The target was a DNA-binding protein from Bacillales, possibly a single domain of the full protein. Its site combined exposed aromatic side chains, several acidic residues and a short stretch containing two cysteines.

Target sequence: MEYEVVYMKADYEPWWMFEDWEKMVQVRKHFETAEEAKGYLGELKNEFSAKYNYAEERNDCFFAYWSDCERMFCEGCDEDLQIFHGIISLVNGKPASITLINNSNI

Starting binder, 74 residues: NREFSKEELKELVEKIKKKYGDFEINEKQQEIVVKSGSPRAIRQLFLKAMKNLSEEKKQEAMKEVEEFIKEIKQ

Predicted complex (target, then binder):
């Protein structure tokens, strides 16, 4: 089992995972165990919760953090776009929850 | 990579509207996107226009938008 926790910075939320999402990655860490990955994910979520005003998460594997003031002009859109600090947890290269390790999964 | 035409973008807009539901993207906005030549602008055009559609519809529609973007990157 290969566990990863990824931090990406983009003008879209992490759950879209558009074709170029890997180019938006700032940090990608690989772990042998889910417990190590869970620890790092918790550290990032704590850090980002303290840094940014808003948060949203989906499927327990996509986490978005942002503040209204952090925007970047998109010339083709003719407007400033919201910047998102996204965290993705991956199992064997696929988005998946890593917090359910000690659950009675069947 | 190749550029995409206003007609190609318009066809994509009409295809998505027909399949996934009503939204509006005016021709001026489409022109701005075409002049930029930016695949990222195409994504934002649709994400903004479709923000009131269900998440399921948005996800399916954006797969088709990504297919269009992939084609123009050839």
């Amino acid at each position: 089992m290969e566990y990863e926790v990824v931090y990406m910075k983009a003008d879209y939320e992490p759950w879209w995972m558009f074709e170029d999402w890997e180019k938006m990655v700032q940090v990608r860490k690989h772990f042998e165990t889910a417990e190590e990955a869970k620890g790092y994910l918790g550290e990032l979520k704590n850090e980002f919760s303290a840094k940014y005003n808003y948060a949203e998460e989906r499927n327990d594997c996509f986490f978005a953090y942002w503040s209204d003031c952090e925007r970047m002009f998109c010339e083709g859109c003719d407007e400033d776009l919201q910047i998102f600090h996204g965290i993705i947890s991956l199992v064997n290269g696929k988005p998946a929850s890593i917090t359910l390790i000690n659950n009675s999964n069947i | 990579n190749r550029e995409f035409s206003k007609e190609e973008l318009k066809e994509l807009v009409e295809k998505i509207k027909k399949k996934y539901g009503d939204f509006e993207i005016n021709e001026k906005q489409q022109e701005i996107v075409v002049k930029s030549g930016s695949p990222r602008a195409i994504r934002q055009l649709f994400l903004k226009a479709m923000k009131n559609l269900s998440e399921e519809k948005k996800q399916e529609a954006m797969k088709e938008v990504e297919e269009f973007i992939k084609e123009i990157k050839q």

The structures and outcomes described here all came from computation, and none was measured in an experiment.

In the starting model, the binder's helix 3 ran from target G76 and C77, past D11, to W16 and F18. Helix 4 lay along those two rings and reached target R58. Each trial altered the best design so far, called the parent, and was compared with it.

Trial 1 made the replacement K48N in helix 3, where the lysine had rested against target E79 and formed a salt bridge with it. Outcome of K48N: predicted to destabilize the complex greatly. The asparagine only grazed E79, and the binder adopted a different pose. Being shorter and neutral, it probably could not supply a charge pair that helped position the helix. The starting design remained the parent.

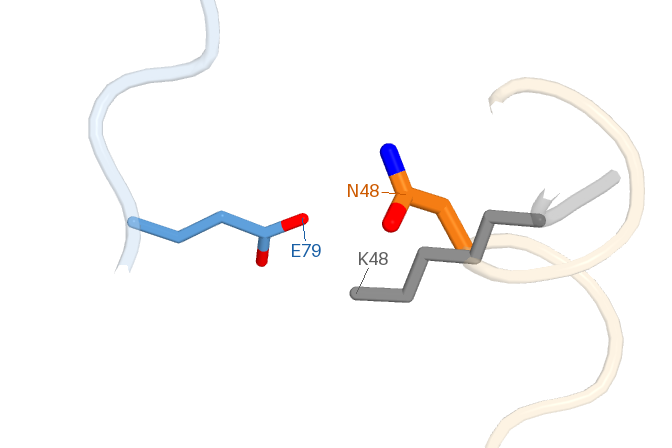
Binder K48N beside target E79, with the old side chain in gray, the new one in orange and target residues in blue. Here and below, any dashes link polar atoms that lie close in one sampled model; some don't hold up in repeat predictions, and the text doesn't count them.

Trial 2 combined L47M in helix 3 with E55L in helix 4. The leucine had sat against target W16 and F18, and the glutamate had formed a salt bridge with target R58. A quick pass on the pair suggested weaker predicted binding. M47 kept both rings, while L55 touched W16 and R58 without a charge to offer. Binder Q29 gained a hydrogen bond to the backbone of target C77, but binder Q44 lost its bond to the backbone of target D11. The missing polar links may have outweighed the gains, though the replacements could not be judged separately. Neither was kept.

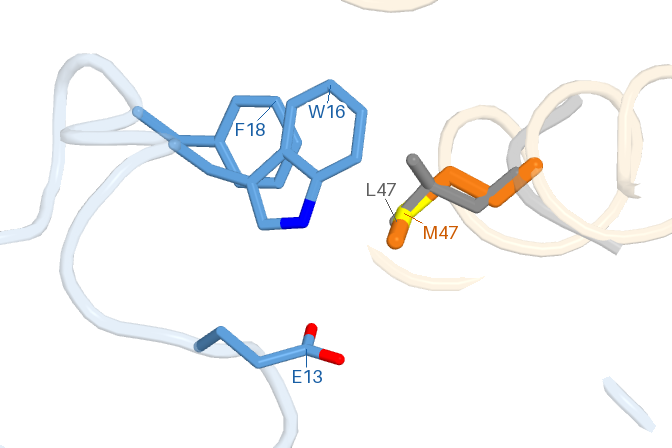
Binder L47M with target E13, W16 and F18.

Trial 3 paired F4Y, at a loop position with no steady target contact, with A41I, where the helix 3 alanine had lain against target G76. This variant was predicted to lose much of its affinity. Y4 stayed clear of the target, I41 touched both G76 and C77, and binder E66 lost its hydrogen bond to the backbone of target E19. A branched side chain may have been too bulky for so close an approach, but an effect of Y4 on the binder's fold could not be excluded. The parent stood.

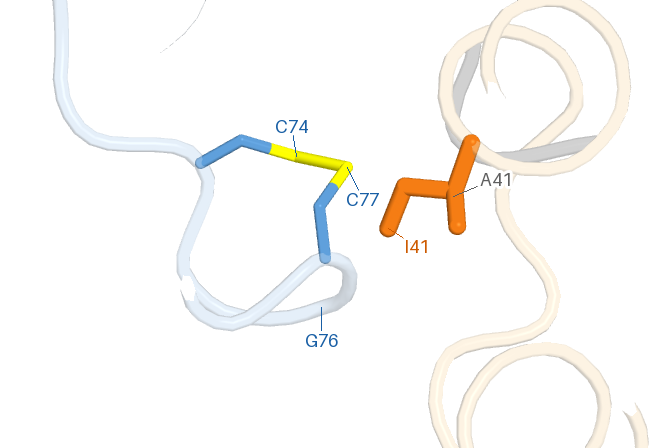
Binder A41I with target C74, G76 and C77.

Trial 4 introduced L47H and E66M. L47 had contacted target W16 and F18, while E66, in helix 4, had touched F18 and bonded to the backbone of target E19, close to that residue's negative charge. The modelled outcome was a much less stable complex. H47 hydrogen-bonded to target E13 and W16 but no longer lay against F18, and M66 only brushed F18 and E19. Binder R43 picked up contacts with target D11 and Y12. Both replacements thinned the cover over F18, a plausible shared cause, and both were dropped.

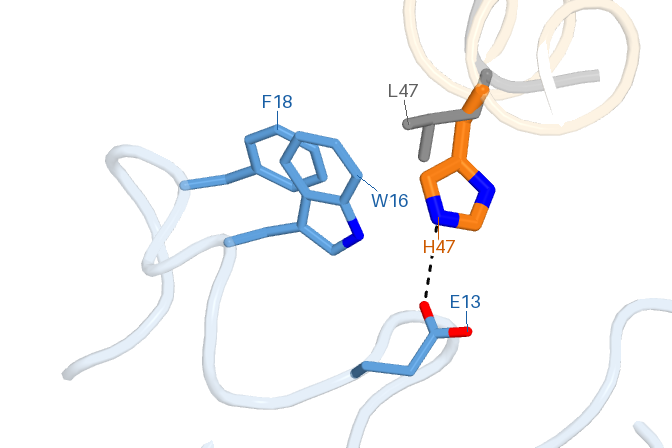
Binder L47H with target E13, W16 and F18.

Trial 5 tested L47F alone, again exchanging the leucine that lay against target W16 and F18. On a quick pass, L47F seemed to hurt predicted binding. The phenylalanine reached the same two rings, but binder Q44 lost its hydrogen bond to the backbone of target D11. The larger, stiffer side chain may have nudged helix 3 out of its best fit, so hydrophobic character alone was apparently not enough. Leucine was retained.

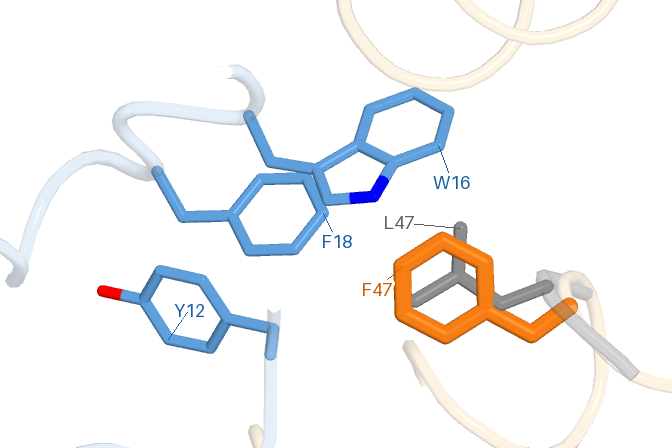
Binder L47F with target Y12, W16 and F18.

Trial 6 made K48Q, replacing the lysine paired with target E79. The K48Q variant was expected to lose a great deal of affinity. The glutamine made only glancing contact with target C77 and E79, and the pose changed again. Glutamine reaches farther than asparagine yet fared similarly, which pointed to the positive charge as the likely requirement. K48 stayed.

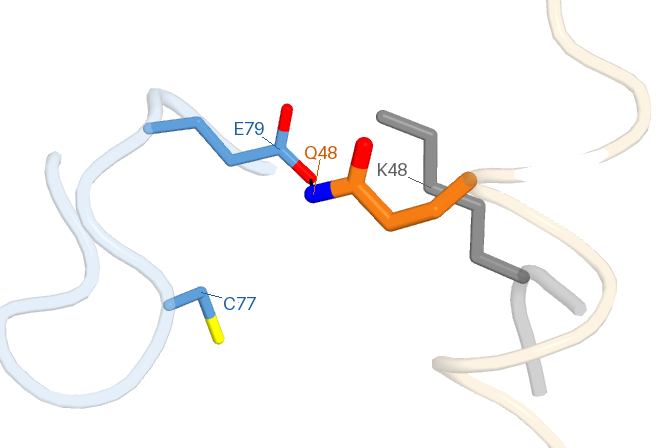
Binder K48Q with target C77 and E79.

Trial 7 shortened binder E55 to aspartate. The glutamate had both lain against target R58 and formed a salt bridge with it. Outcome of E55D: modelled stability was essentially unchanged. D55 kept the salt bridge without the close packing, and binder K48 lost its packing against target E79. Either acid could apparently satisfy the arginine, and with no clear gain the parent was left as it was.

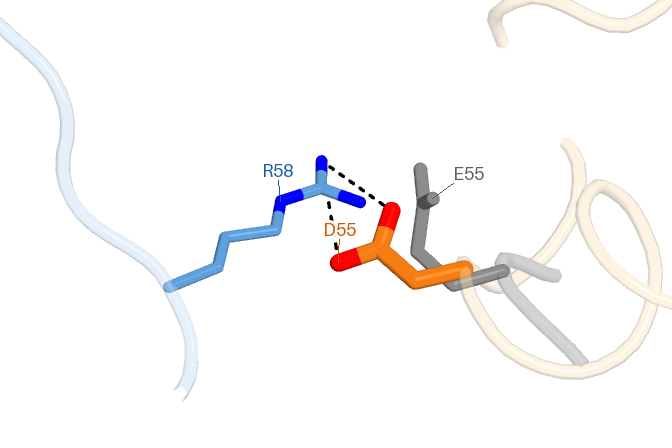
Binder E55D with target R58.

Trial 8 made Q44H in helix 3. The glutamine had hydrogen-bonded to the backbone of target D11 and touched target C77 and L81. A quick pass on Q44H indicated stronger predicted binding. The histidine preserved all of these contacts, added a hydrogen bond to the D11 side chain and packed against that residue too. Its compact ring, with two nitrogens available for hydrogen bonding, seemed well suited to a spot between an acid and nonpolar side chains. This design became the parent.

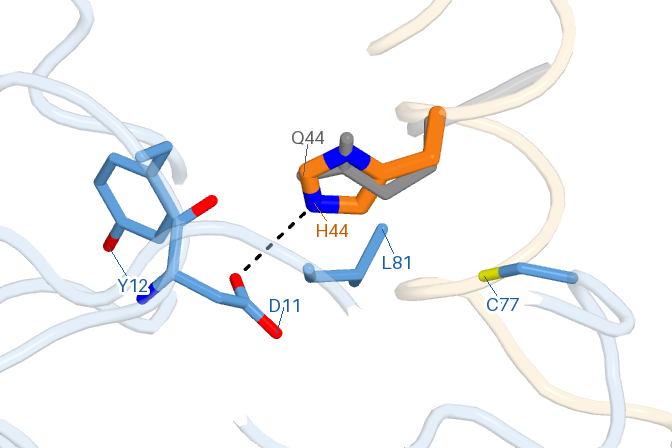
Binder Q44H with target D11, Y12, C77 and L81.

Trial 9 made K58A in the binder's helix 4, where the lysine had only skimmed target W16. The K58A variant was predicted to gain affinity. The alanine had just as little contact, and the changes lay elsewhere. Binder Q59 gained a hydrogen bond to the backbone of target W15, and binder K73 no longer sat near the like charge of target K23. However, H44 lost contact with target C77, and E66 lost its bond to the backbone of target E19. These mixed changes did not clearly explain the gain, although alanine favors helices and may have let helix 4 settle. K58A was carried forward.

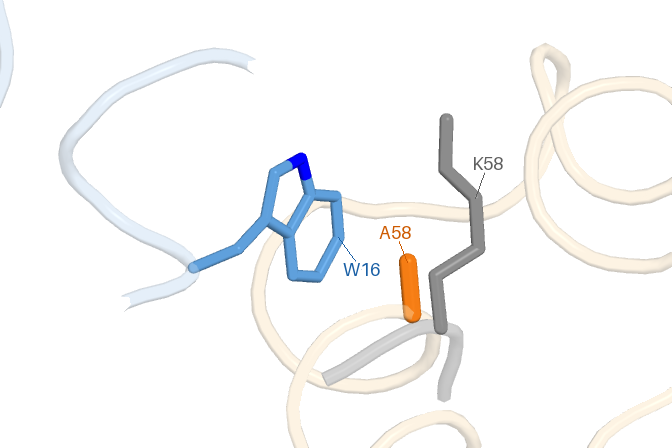
Binder K58A with target W16.

Trial 10 combined E55F and Q59Y, both in helix 4. E55 had paired with target R58 while sitting near the like charge of target E56, and Q59 had touched target W16 and bonded to the W15 backbone. The computed outcome was a more stable complex. F55 lay against W15, W16 and R58, and Y59 rested on W16. A salt bridge and a hydrogen bond were given up, probably repaid by burial of the tryptophans and relief from the nearby acid. This trial could not divide the credit, and both replacements entered the parent.

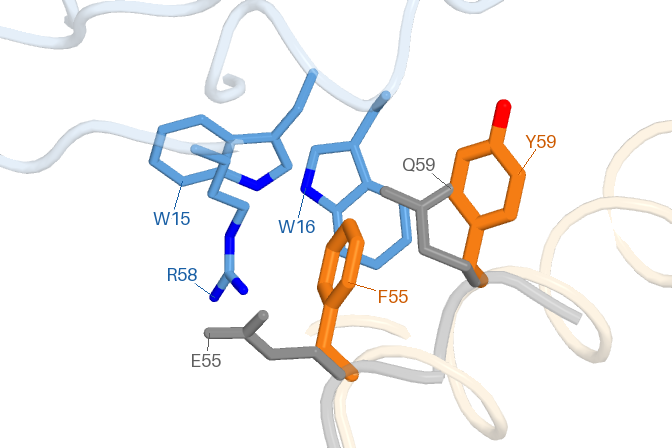
Binder E55F and Q59Y with target W15, W16 and R58.

Trial 11 made E66D, shortening a glutamate that in this parent simply lay against target F18. On a quick pass, E66D appeared to weaken predicted binding. Yet D66 kept F18, touched target E19 and bonded to its backbone, while binder R43, H44 and K70 each gained a contact. The new acid sat close to the charge of E19, and aspartate is less comfortable in a helix than glutamate. Either might have mattered, but the added contacts did not account for the loss. E66 was retained.

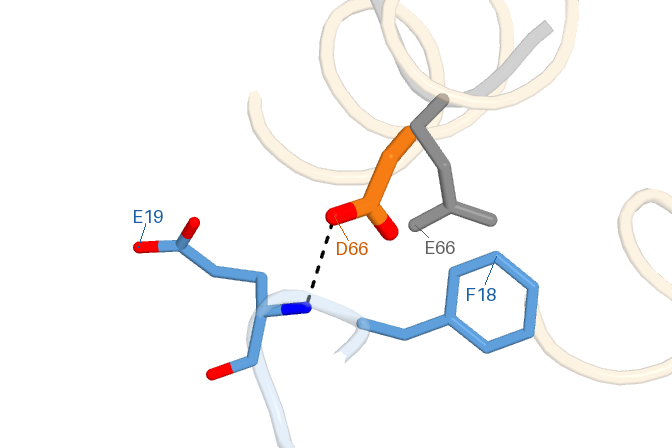
Binder E66D with target F18 and E19.

Trial 12 paired K18S, at a helix 1 position with no steady target contact, with R40Q in helix 3. The arginine had formed a salt bridge with target D11 and touched target C74. This variant was expected to keep roughly the parent's affinity. S18 stayed out of the interface, and Q40 hydrogen-bonded to D11 while lying against C74 and target L81. Binder E66 regained its bond to the target E19 backbone, and binder A41 lost contact with target C77. A neutral hydrogen bond with extra packing apparently stood in for the salt bridge. The parent was unchanged.

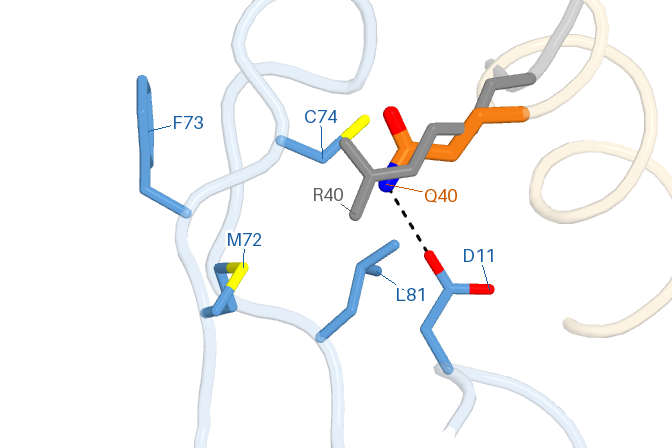
Binder R40Q with target D11, M72, F73, C74 and L81.

Trial 13 made H44Y. The histidine had hydrogen-bonded to target D11 and packed against it and target L81. Outcome of H44Y: predicted to destabilize the complex. The tyrosine contacted target C77, E79 and L81 and bonded to E79, leaving D11 behind, while binder E66 came near the like charge of target E19. The longer ring was probably unable to serve D11 as glutamine and histidine had. H44 stayed.

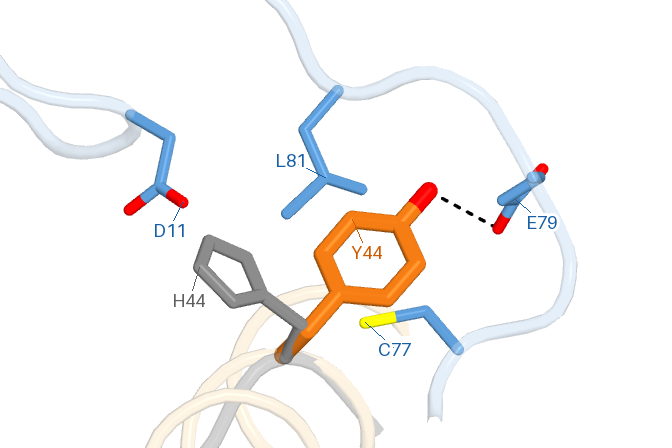
Binder H44Y with target D11, C77, E79 and L81.

Trial 14 combined Q30M in helix 2 with R40Q. Q30 had made no lasting target contact, and R40 had engaged target D11 and C74. A quick pass found the pair about neutral for predicted binding. M30 remained away from the target, and Q40 again bonded to D11 and touched C74 and L81. Binder H44 gained a bond to the D11 backbone, while A41 lost target C77. The similar result with a different companion supported the inference that position 40 did not need a charge. Neither replacement was adopted.

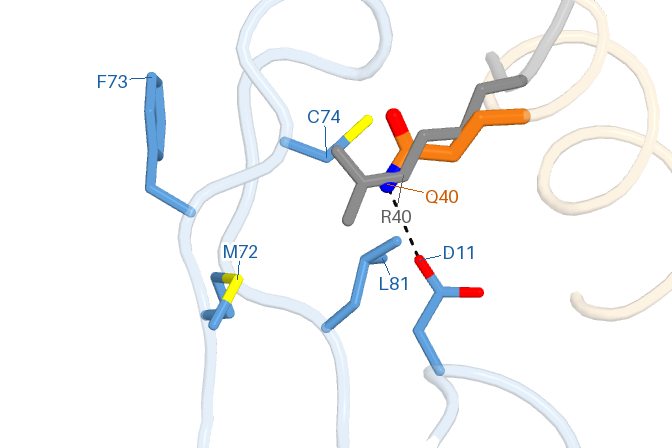
Binder R40Q with target D11, M72, F73, C74 and L81.

Trial 15 introduced R40Y and E66K, replacing the arginine at target D11 and C74 and the glutamate on target F18. The variant was predicted to lose affinity heavily. Y40 still bonded to D11 and touched C74, and K66 still lay on F18, but the pose shifted. Since glutamine had been tolerated at position 40, the lost charge there was an unlikely sole cause. The tyrosine's bulk or the charge reversal at position 66 could have been responsible. Both were discarded.

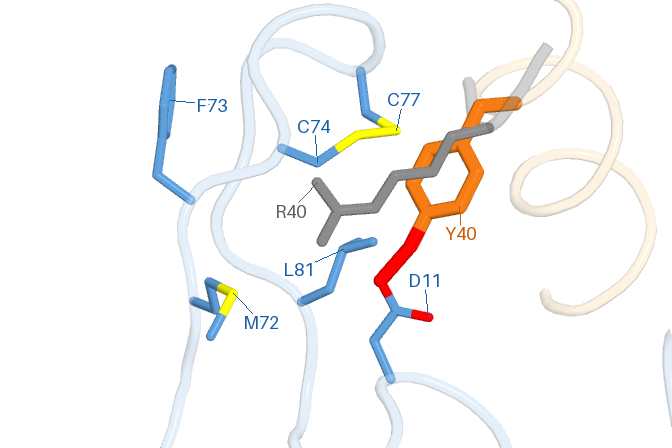
Binder R40Y with target D11, M72, F73, C74, C77 and L81.

Trial 16 made F55L, replacing the ring that spanned target W15, W16 and R58. The modelled outcome was a less stable complex. The leucine kept only R58, and a regained contact between binder H44 and target C77 did not compensate. This isolated a contribution from F55, whose broad face probably covered the tryptophans better. Leucine offered neither that surface nor an acid's salt bridge, consistent with trial 2. F55 was retained.

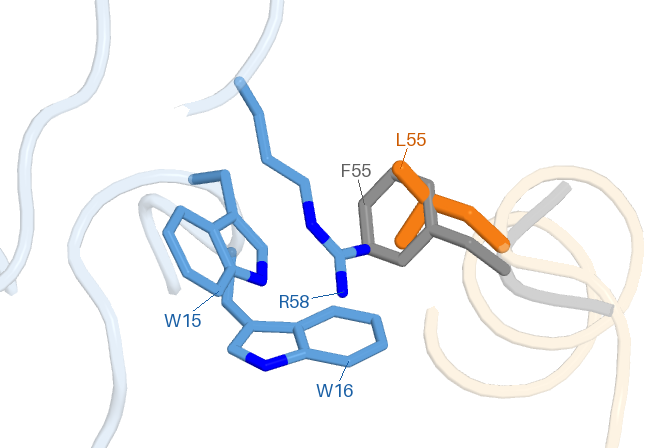
Binder F55L with target W15, W16 and R58.

Trial 17 combined L47Y and A58F. Binder L47 had lain against target W16 and F18, and binder A58 had scarcely reached W16. A quick pass on the pair showed far weaker predicted binding. Y47 left W16, touching target Y12 and F18 and bonding to E13, while binder F58 moved onto W16. Binder M62 lost W16, and H44 gave up its side-chain bond and packing with target D11 while gaining C77. Binder R43 gained D11 and Y12. Two added rings may have crowded an already filled patch, although their effects were not separable. The parent stood.

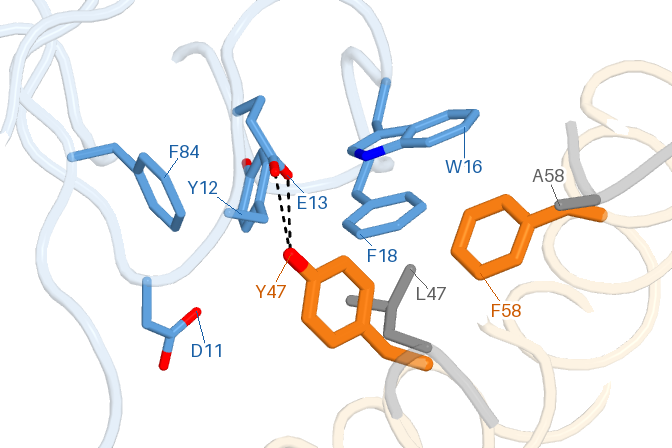
Binder L47Y and A58F with target D11, Y12, E13, W16, F18 and F84.

Trial 18 made R43I in helix 3, where the arginine had lain against target F18 and formed a salt bridge with target D20. The R43I variant was expected to lose much of its affinity. The isoleucine kept F18 but offered nothing to D20, and the pose shifted. Arginine's long, charged side chain probably anchored the helix by serving the ring and the acid together. R43 stayed.

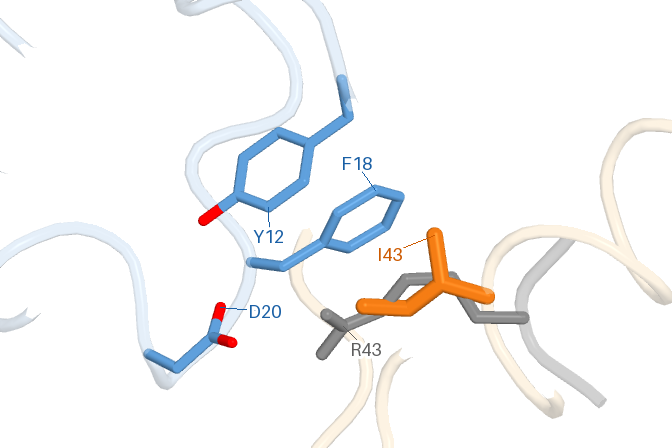
Binder R43I with target Y12, F18 and D20.

Trial 19 paired R43H with K48F. R43 had engaged target F18 and D20, and K48 had formed the salt bridge to target E79. Outcome of the pair: predicted to destabilize the complex severely. The model found no reliable placement for the binder, so no new contacts could be assigned. Losing both charge pairs was a likely cause, in line with the single replacements at these positions. Neither change was kept.

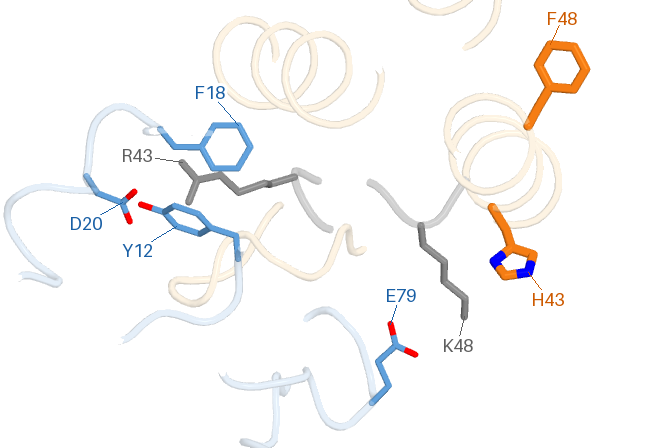
Binder R43H and K48F, laid onto the parent's pose, with target Y12, F18, D20 and E79.

The best design overall was the one from trial 10, carrying Q44H, E55F, K58A and Q59Y. Its predicted binding was far better than that of the start, and its interface was modelled with confidence.

Final binder: NREFSKEELKELVEKIKKKYGDFEINEKQQEIVVKSGSPRAIRHLFLKAMKNLSFEKAYEAMKEVEEFIKEIKQ

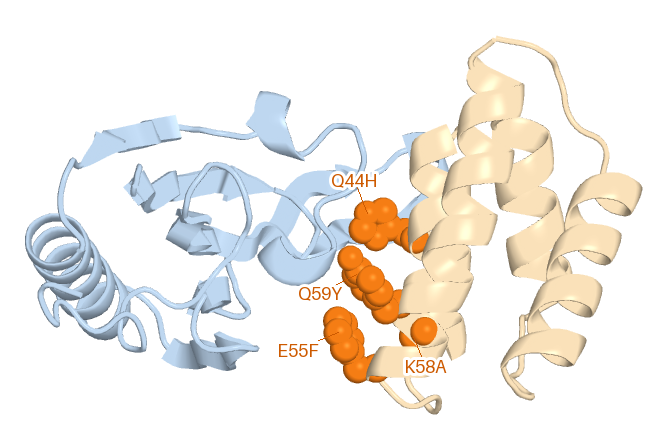
The whole final complex, with the target in pale blue, the binder in pale orange and the side chains that differ from the start as orange spheres.

For this target, the predictions favored a binder with long, positive side chains at two points on helix 3: R43 for target D20 and F18, and K48 for target E79. They also favored hydrogen bonds to target D11, best supplied by histidine at binder position 44 and by either arginine or glutamine at position 40. Over the target's W15, W16 and F18, the preferred surface had leucine at 47, phenylalanine at 55 and a small alanine at 58. Binder Y59, M62 and E66 completed that surface, though Y59 was never tested alone and M62 was never varied. Small binder residues, S36 and A41, lay against target G76.

The predictions argued against removing the charge at binder position 43 or 48, against tyrosine at 44 or aspartate at 66, and against trading leucine for phenylalanine at 47 or the reverse at 55. Added bulk at 40, 41 or 58 and the other replacements at 47 and 66 were also disfavored, though only in paired trials. Extra contacts were not enough to improve predicted binding, and the favored designs covered the target's aromatic patch while keeping its three acids, D11, D20 and E79, paired.